# Reading substitutions in a minibinder against MsrB

The target, peptide methionine sulfoxide reductase MsrB: MILQERKNKLSPQSYHITQEAGTEPPFTGPHLNEKRDGAFACVVCGQELFSSRAKYDSGSGWPSFYEPVIQDAVNVHEDMSHGMVRTEVICASCEAHLGHVFPDGPKPSGLRFCINGHALEFIPEE

The starting 64-residue minibinder: QNYSPEDVKKIFAALKELAEEYVKNGGKVETYKEEYKLLEKAVKKAGVDMTPKDILKFMENYFP

The site includes a target loop running from Thr23 to Thr28, and a region around target Trp62 with Arg86, Arg112 and Cys114 on nearby strands. The binder's first two helices meet the loop, while its C-terminal end reaches Trp62 and the arginines. Every structure and effect described here is computed, not measured.

Each design is made from, and compared with, the best design so far. Only improvements are carried forward.

## 1. F12Y

Problem: Binder Phe12, in helix 1, rests against target Phe27, Ser60 and Trp62. What does F12Y do?

Solution: The predicted effect is negative. The binder cannot be placed reliably, so its contacts are unknown. The added hydroxyl may be hard to accommodate at the tip of an already large side chain.

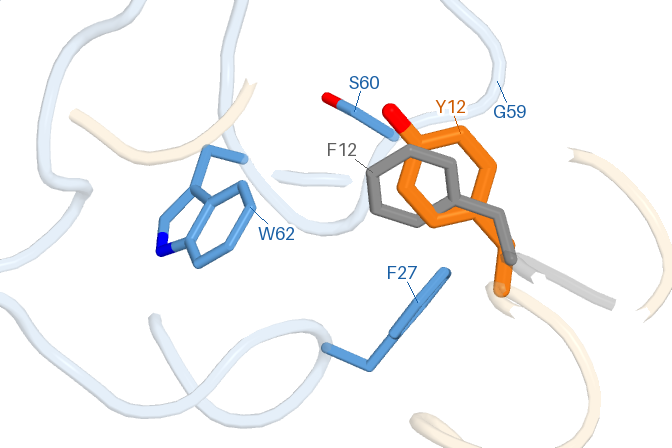
F12Y near target Phe27, Ser60 and Trp62, with the old side chain gray, the new one orange and target residues blue. Here and below, any dashes link polar atoms that lie close in one sampled model; only those that persist from model to model count as bonds in the text.

## 2. L15G+F63V

Problem: Binder Leu15 touches target Pro26. In the binder's tail, Phe63 meets target Trp62 and hydrogen-bonds through its backbone to Arg86. How does L15G+F63V fare?

Solution: Computed binding goes down, and the arrangement becomes uncertain. Both substitutions remove hydrophobic surface, but their effects cannot be separated.

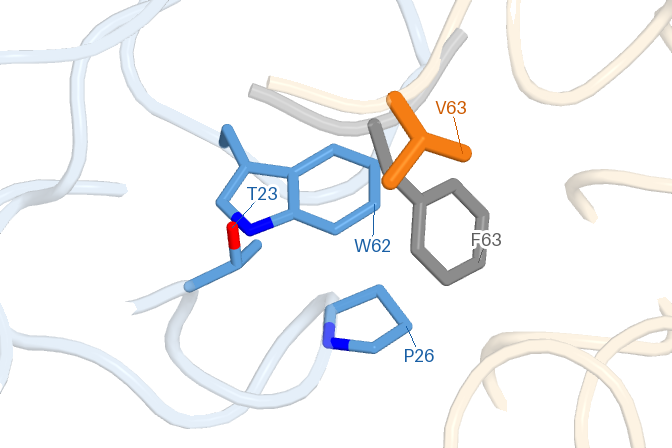
F63V beside target Thr23, Pro26 and Trp62.

## 3. P64Y

Problem: The binder's terminal Pro64 sits among target Thr23, Trp62, Cys114 and Asn116, with a backbone hydrogen bond to Thr23. What follows from P64Y?

Solution: It is predicted to be severely damaging. No dependable binding geometry emerges; tyrosine is plausibly too large for the space proline occupies.

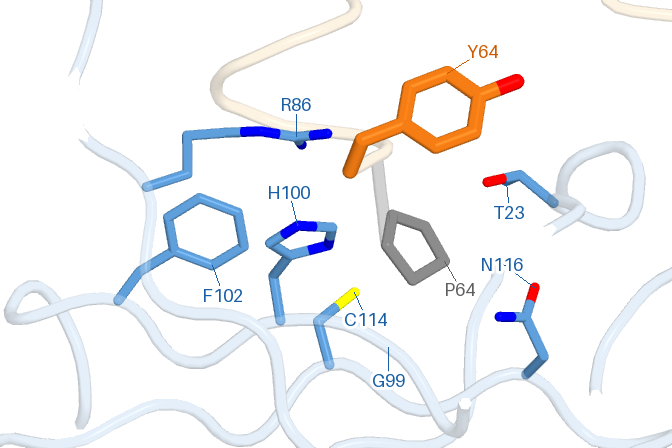
P64Y laid onto the earlier design's pose, near target Thr23, Arg86, His100 and Cys114.

## 4. F63S+P64I

Problem: Binder Phe63 and Pro64 both contact target Trp62, and their backbones bond to Arg86 and Thr23, respectively. What is expected of F63S+P64I?

Solution: The modelled interface deteriorates, leaving the binder's placement unclear. Losing the aromatic ring, proline's rigidity or both could be responsible.

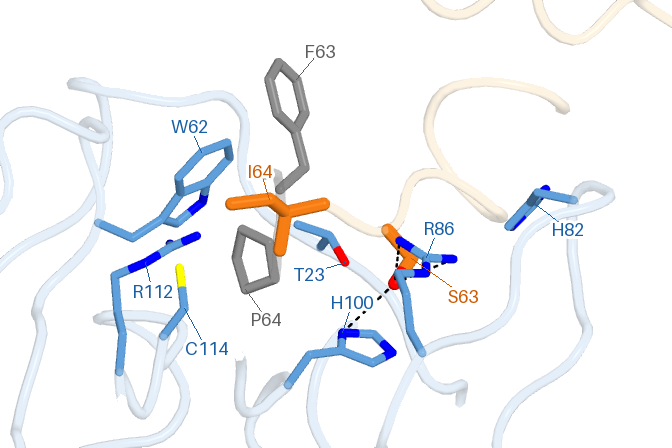
F63S+P64I with target Thr23, Trp62, Arg86 and Cys114.

## 5. Y32H

Problem: Binder Tyr32, in helix 2, has no consistent contact with the target. What is the effect of Y32H?

Solution: Computed binding goes up, and Y32H is kept. His32 touches and hydrogen-bonds to target His82, suggesting that the smaller polar ring suits this neighbor. Elsewhere, binder Glu60 gains contact with target Val85, while binder Pro64 loses target Asn116.

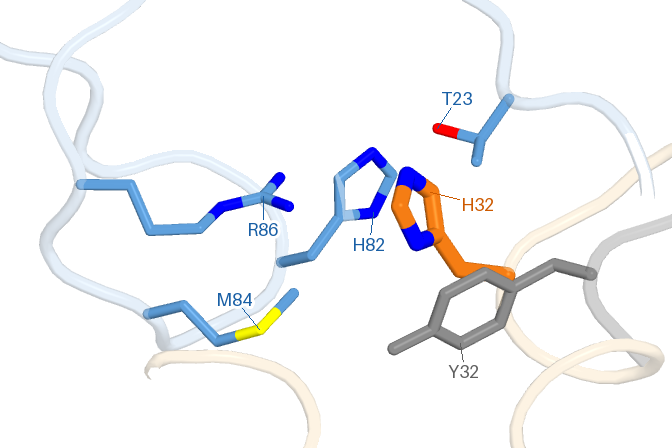
Y32H near target His82, Met84 and Arg86.

## 6. F63L

Problem: Binder Phe63 lies against target Trp62, its backbone bonded to Arg86. How does F63L compare?

Solution: It is expected to reduce affinity. Leu63 keeps both interactions, although binder Phe12 loses target Phe27. A flat aromatic ring may match tryptophan better than a branched aliphatic group does.

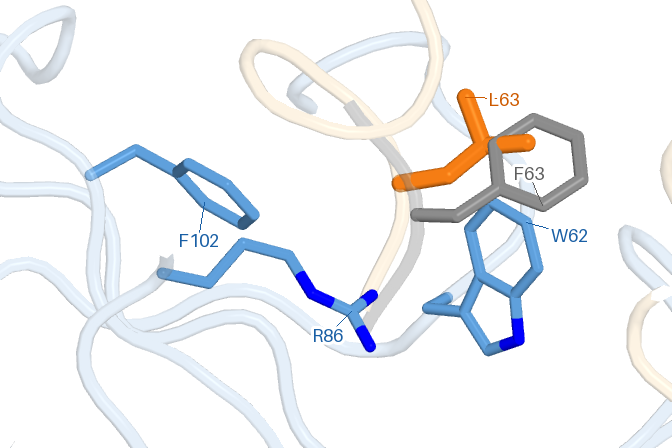
F63L beside target Trp62, Arg86 and Phe102.

## 7. F12V

Problem: Binder Phe12 now contacts target Phe27 and Ser60. What happens with F12V?

Solution: Computed binding goes down sharply, and no trustworthy contacts can be assigned. Valine may give up the ring's reach without offering a polar interaction in return.

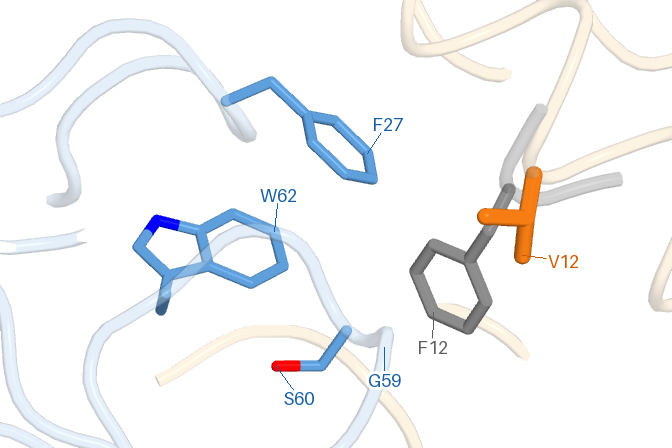
F12V with target Phe27, Gly59, Ser60 and Trp62.

## 8. A19L

Problem: Binder Ala19, in helix 1, only grazes target Pro26 and Thr28. What does A19L change?

Solution: The predicted effect is negative. Leu19 reaches target Phe27, and binder Phe12 regains target Trp62, so the contacts do not explain the decline.

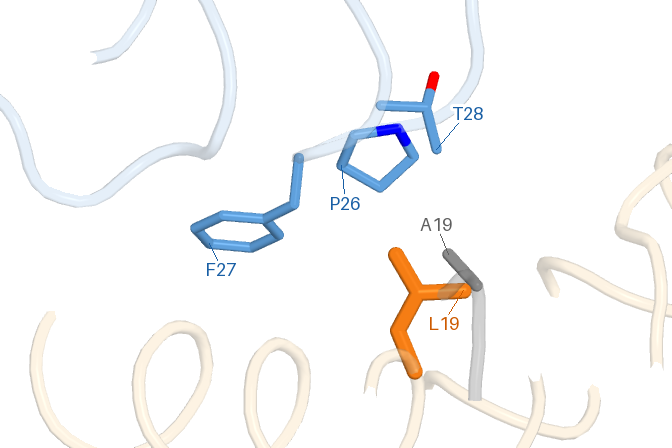
A19L beside target Pro26, Phe27 and Thr28.

## 9. Y62I

Problem: Binder Tyr62, in helix 3, hydrogen-bonds through its backbone to target Arg112. How does Y62I fare?

Solution: The modelled interface deteriorates. Ile62 lacks that bond and merely brushes the target around Trp62 and Arg112, while binder Glu60 trades target Val85 for packing against Arg86. A beta-branched side chain may shift the helix end and misalign its backbone.

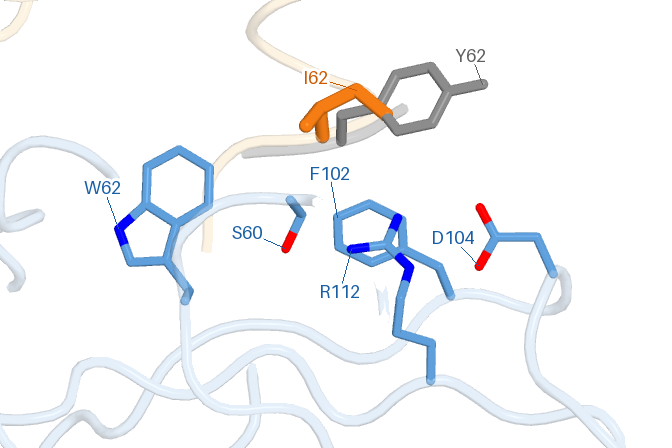
Y62I near target Ser60, Trp62, Phe102 and Arg112.

## 10. A19G

Problem: Binder Ala19 makes only glancing contact with target Pro26 and Thr28. What follows from A19G?

Solution: It is predicted to be highly damaging, and the complex is no longer confidently modelled. Glycine's flexibility may weaken helix 1. Given the leucine result, this position seems to prefer a small helix former.

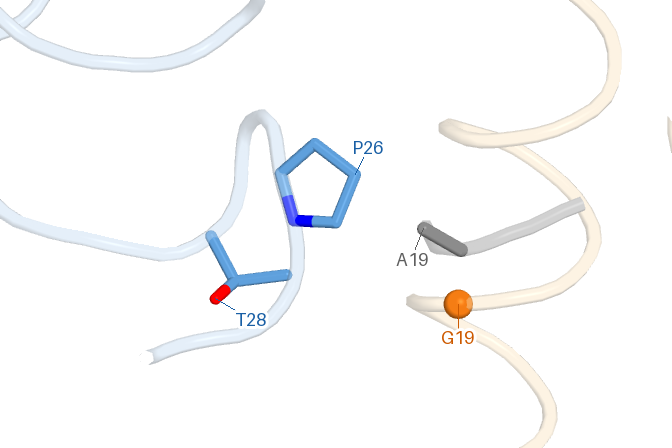
A19G next to target Pro26 and Thr28.

## 11. Y62R+P64S

Problem: Binder Tyr62 bonds to target Arg112, while binder Pro64 bonds to target Thr23 and touches Trp62 and Cys114. What does Y62R+P64S do?

Solution: The predicted effect is strongly negative, with no reliable placement. Positive charge near target Arg112 or a looser binder tail might contribute, but neither substitution is tested alone.

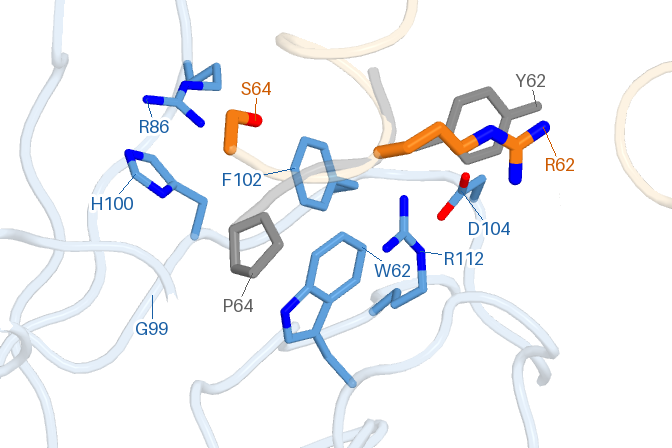
Y62R+P64S laid onto the earlier design's pose, with target Trp62, Arg86 and Arg112.

## 12. E30M

Problem: Binder Glu30, in the loop after helix 1, scarcely reaches target His16. What is expected of E30M?

Solution: The modelled interface improves greatly, and E30M joins Y32H. Met30 lies against target Pro25 and forms a backbone-to-backbone hydrogen bond with Thr23. Binder Tyr22 also gains target Pro25, which binder Val29 leaves for target Gln13 and His16. Replacing a charge with a flexible hydrophobic chain probably helps the two loops settle together.

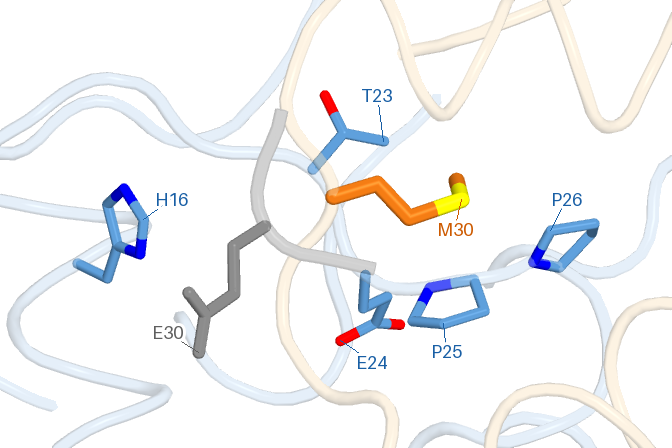
E30M among target His16, Thr23, Glu24 and Pro25.

## 13. P64W

Problem: Binder Pro64 now touches target Thr23, Trp62, Cys114 and Asn116, its backbone bonded to Thr23. How does P64W compare?

Solution: It is expected to reduce affinity greatly. Trp64 hydrogen-bonds to target Thr23 and reaches Arg86 and His100, but binder Phe63 loses its backbone bond to target Arg86. The bulky ring may displace the tail.

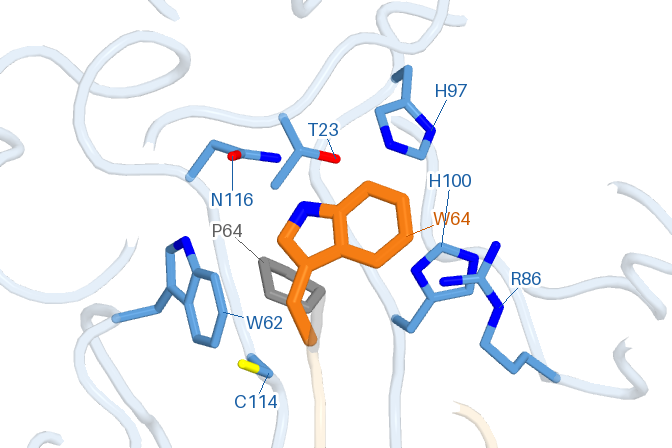
P64W with target Thr23, Trp62, Arg86 and His100.

## 14. N61Y

Problem: Binder Asn61, in helix 3, makes a backbone hydrogen bond to target Arg112. What happens with N61Y?

Solution: Computed binding goes down steeply. The bond survives, but binder Leu15 loses target Pro26 and binder Pro64 loses target Asn116. Local contacts offer no explanation; the larger residue might alter how the binder sits.

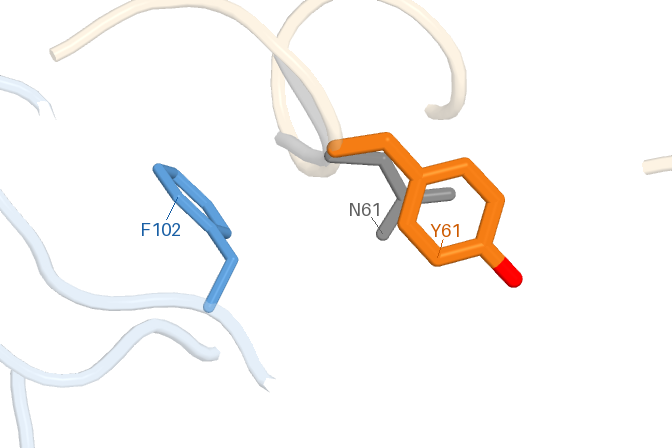
N61Y beside target Phe102.

## 15. F12S+K16R

Problem: Binder Phe12 touches target Phe27 and Ser60, and binder Lys16 also leans on that phenylalanine. What is the effect of F12S+K16R?

Solution: The pair is predicted to be advantageous, and both are kept. Ser12 hydrogen-bonds to the backbone of target Gly59, and binder Arg16 maintains contact with target Phe27. Binder Tyr62 gains a bond to target Gly59 and contacts with Ser60 and Trp62, though binder Pro64 loses its bond to target Thr23. Serine may make room for the tyrosine, but neither substitution can be credited alone.

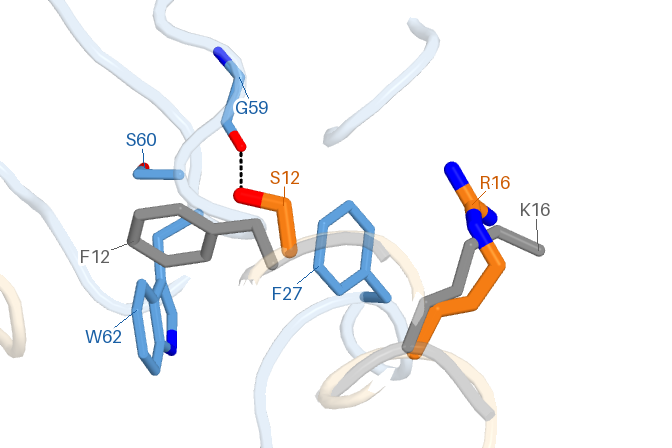
F12S+K16R near target Phe27, Gly59, Ser60 and Trp62.

## 16. M30V

Problem: Binder Met30 rests on target Pro25 and shares a backbone hydrogen bond with Thr23. What does M30V do?

Solution: The modelled interface deteriorates badly. Val30 retains both interactions, yet binder Val29, Glu35 and Leu38 lose contact with target Gly22, Thr23 and Pro26, respectively. The short, branched side chain may reshape the binder's loop at its neighbors' expense.

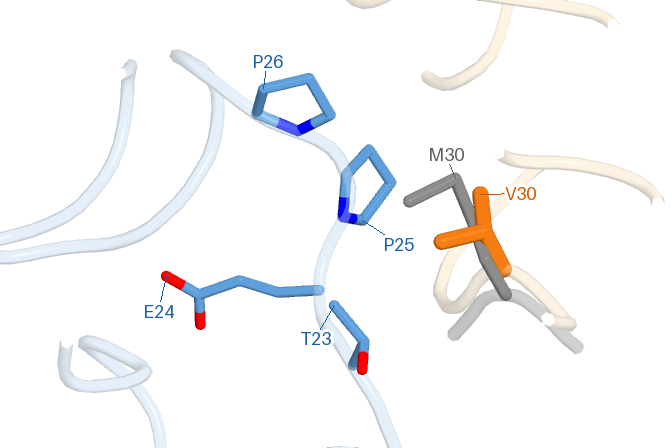
M30V beside target Thr23, Glu24, Pro25 and Pro26.

## 17. L15F

Problem: Binder Leu15, in helix 1, sits against target Pro26. How does L15F fare?

Solution: The predicted effect is strongly negative. Phe15 keeps target Pro26 and adds Trp62, but binder Tyr62 loses its bond to target Gly59. The added ring may crowd the tyrosine.

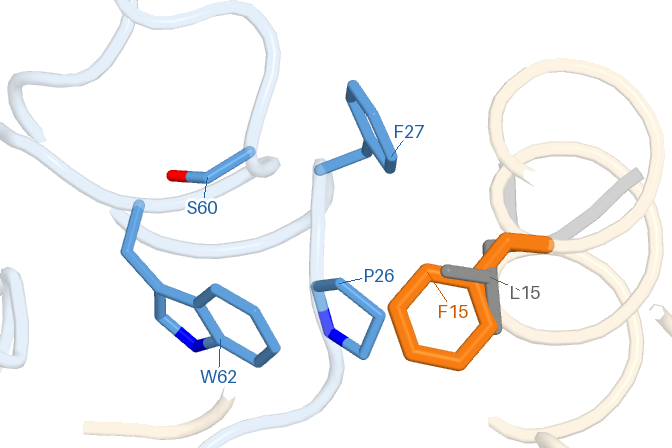
L15F among target Pro26, Phe27, Ser60 and Trp62.

## 18. P64L

Problem: Binder Pro64 nestles against target Thr23, Trp62 and Cys114. What follows from P64L?

Solution: It is predicted to be very damaging. Leu64 additionally reaches target Gly99, Ile115 and Asn116, and its backbone bonds to Arg86. However, binder Leu15, Glu60 and Tyr62 lose packing against target Pro26, Arg86 and Trp62, respectively. Accommodating leucine seems to disturb the wider interface.

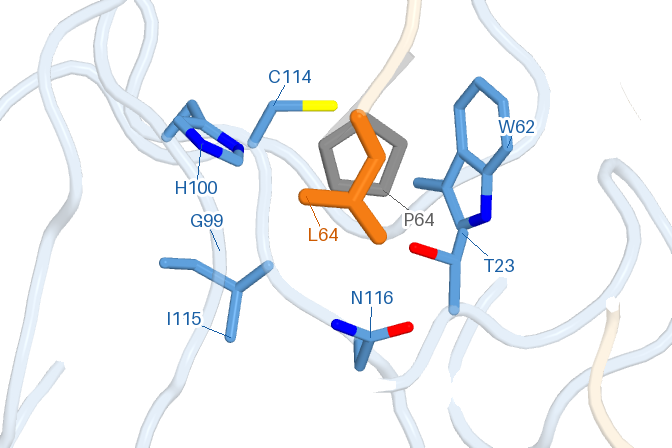
P64L with target Thr23, Trp62, Gly99, Cys114 and Asn116.

## What the predictions favor

Design 15 is the best overall, carrying F12S+K16R+E30M+Y32H: QNYSPEDVKKISAALRELAEEYVKNGGKVMTHKEEYKLLEKAVKKAGVDMTPKDILKFMENYFP

Its interface is confidently modelled, and its predicted binding is far better than the starting design's.

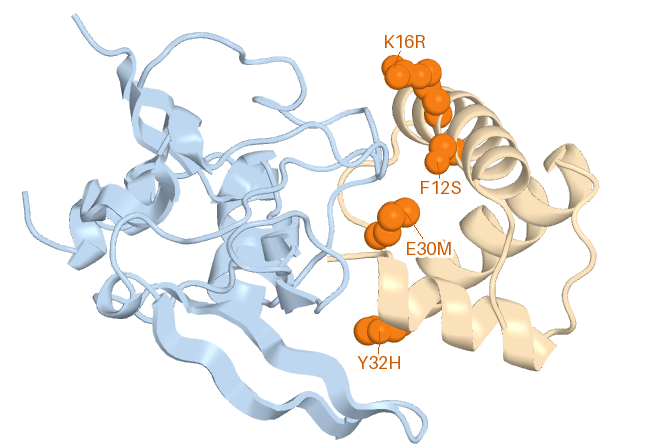
The whole final complex, with the target pale blue, the binder pale orange and side chains that differ from the start as orange spheres.

Along the target's Thr23 to Thr28 loop, the predictions favor closely sized hydrophobic binder residues: leucine at 15, small alanine at 19 and flexible methionine at 30, whose backbone pairs with target Thr23. Near target Gly59 and Phe27, they favor binder Ser12 and Arg16 in combination. Histidine is preferred to tyrosine at binder position 32, although its contact with target His82 is not evident in the final model.

Around target Trp62, the predictions favor an unchanged binder C-terminus. Glu60 forms a salt bridge with target Arg86, and the backbones of binder positions 61 to 63 engage target Arg112 and Arg86. Asparagine suits 61, aromatic rings suit 62 and 63, and compact proline suits 64.

The changes to avoid in the binder are larger residues at 15, 19, 61 and 64, glycine at 19, tyrosine at 12, valine at 12 or 30, and aliphatic replacements at 62 or 63. Added bulk often gains local contacts here while lowering predicted binding overall.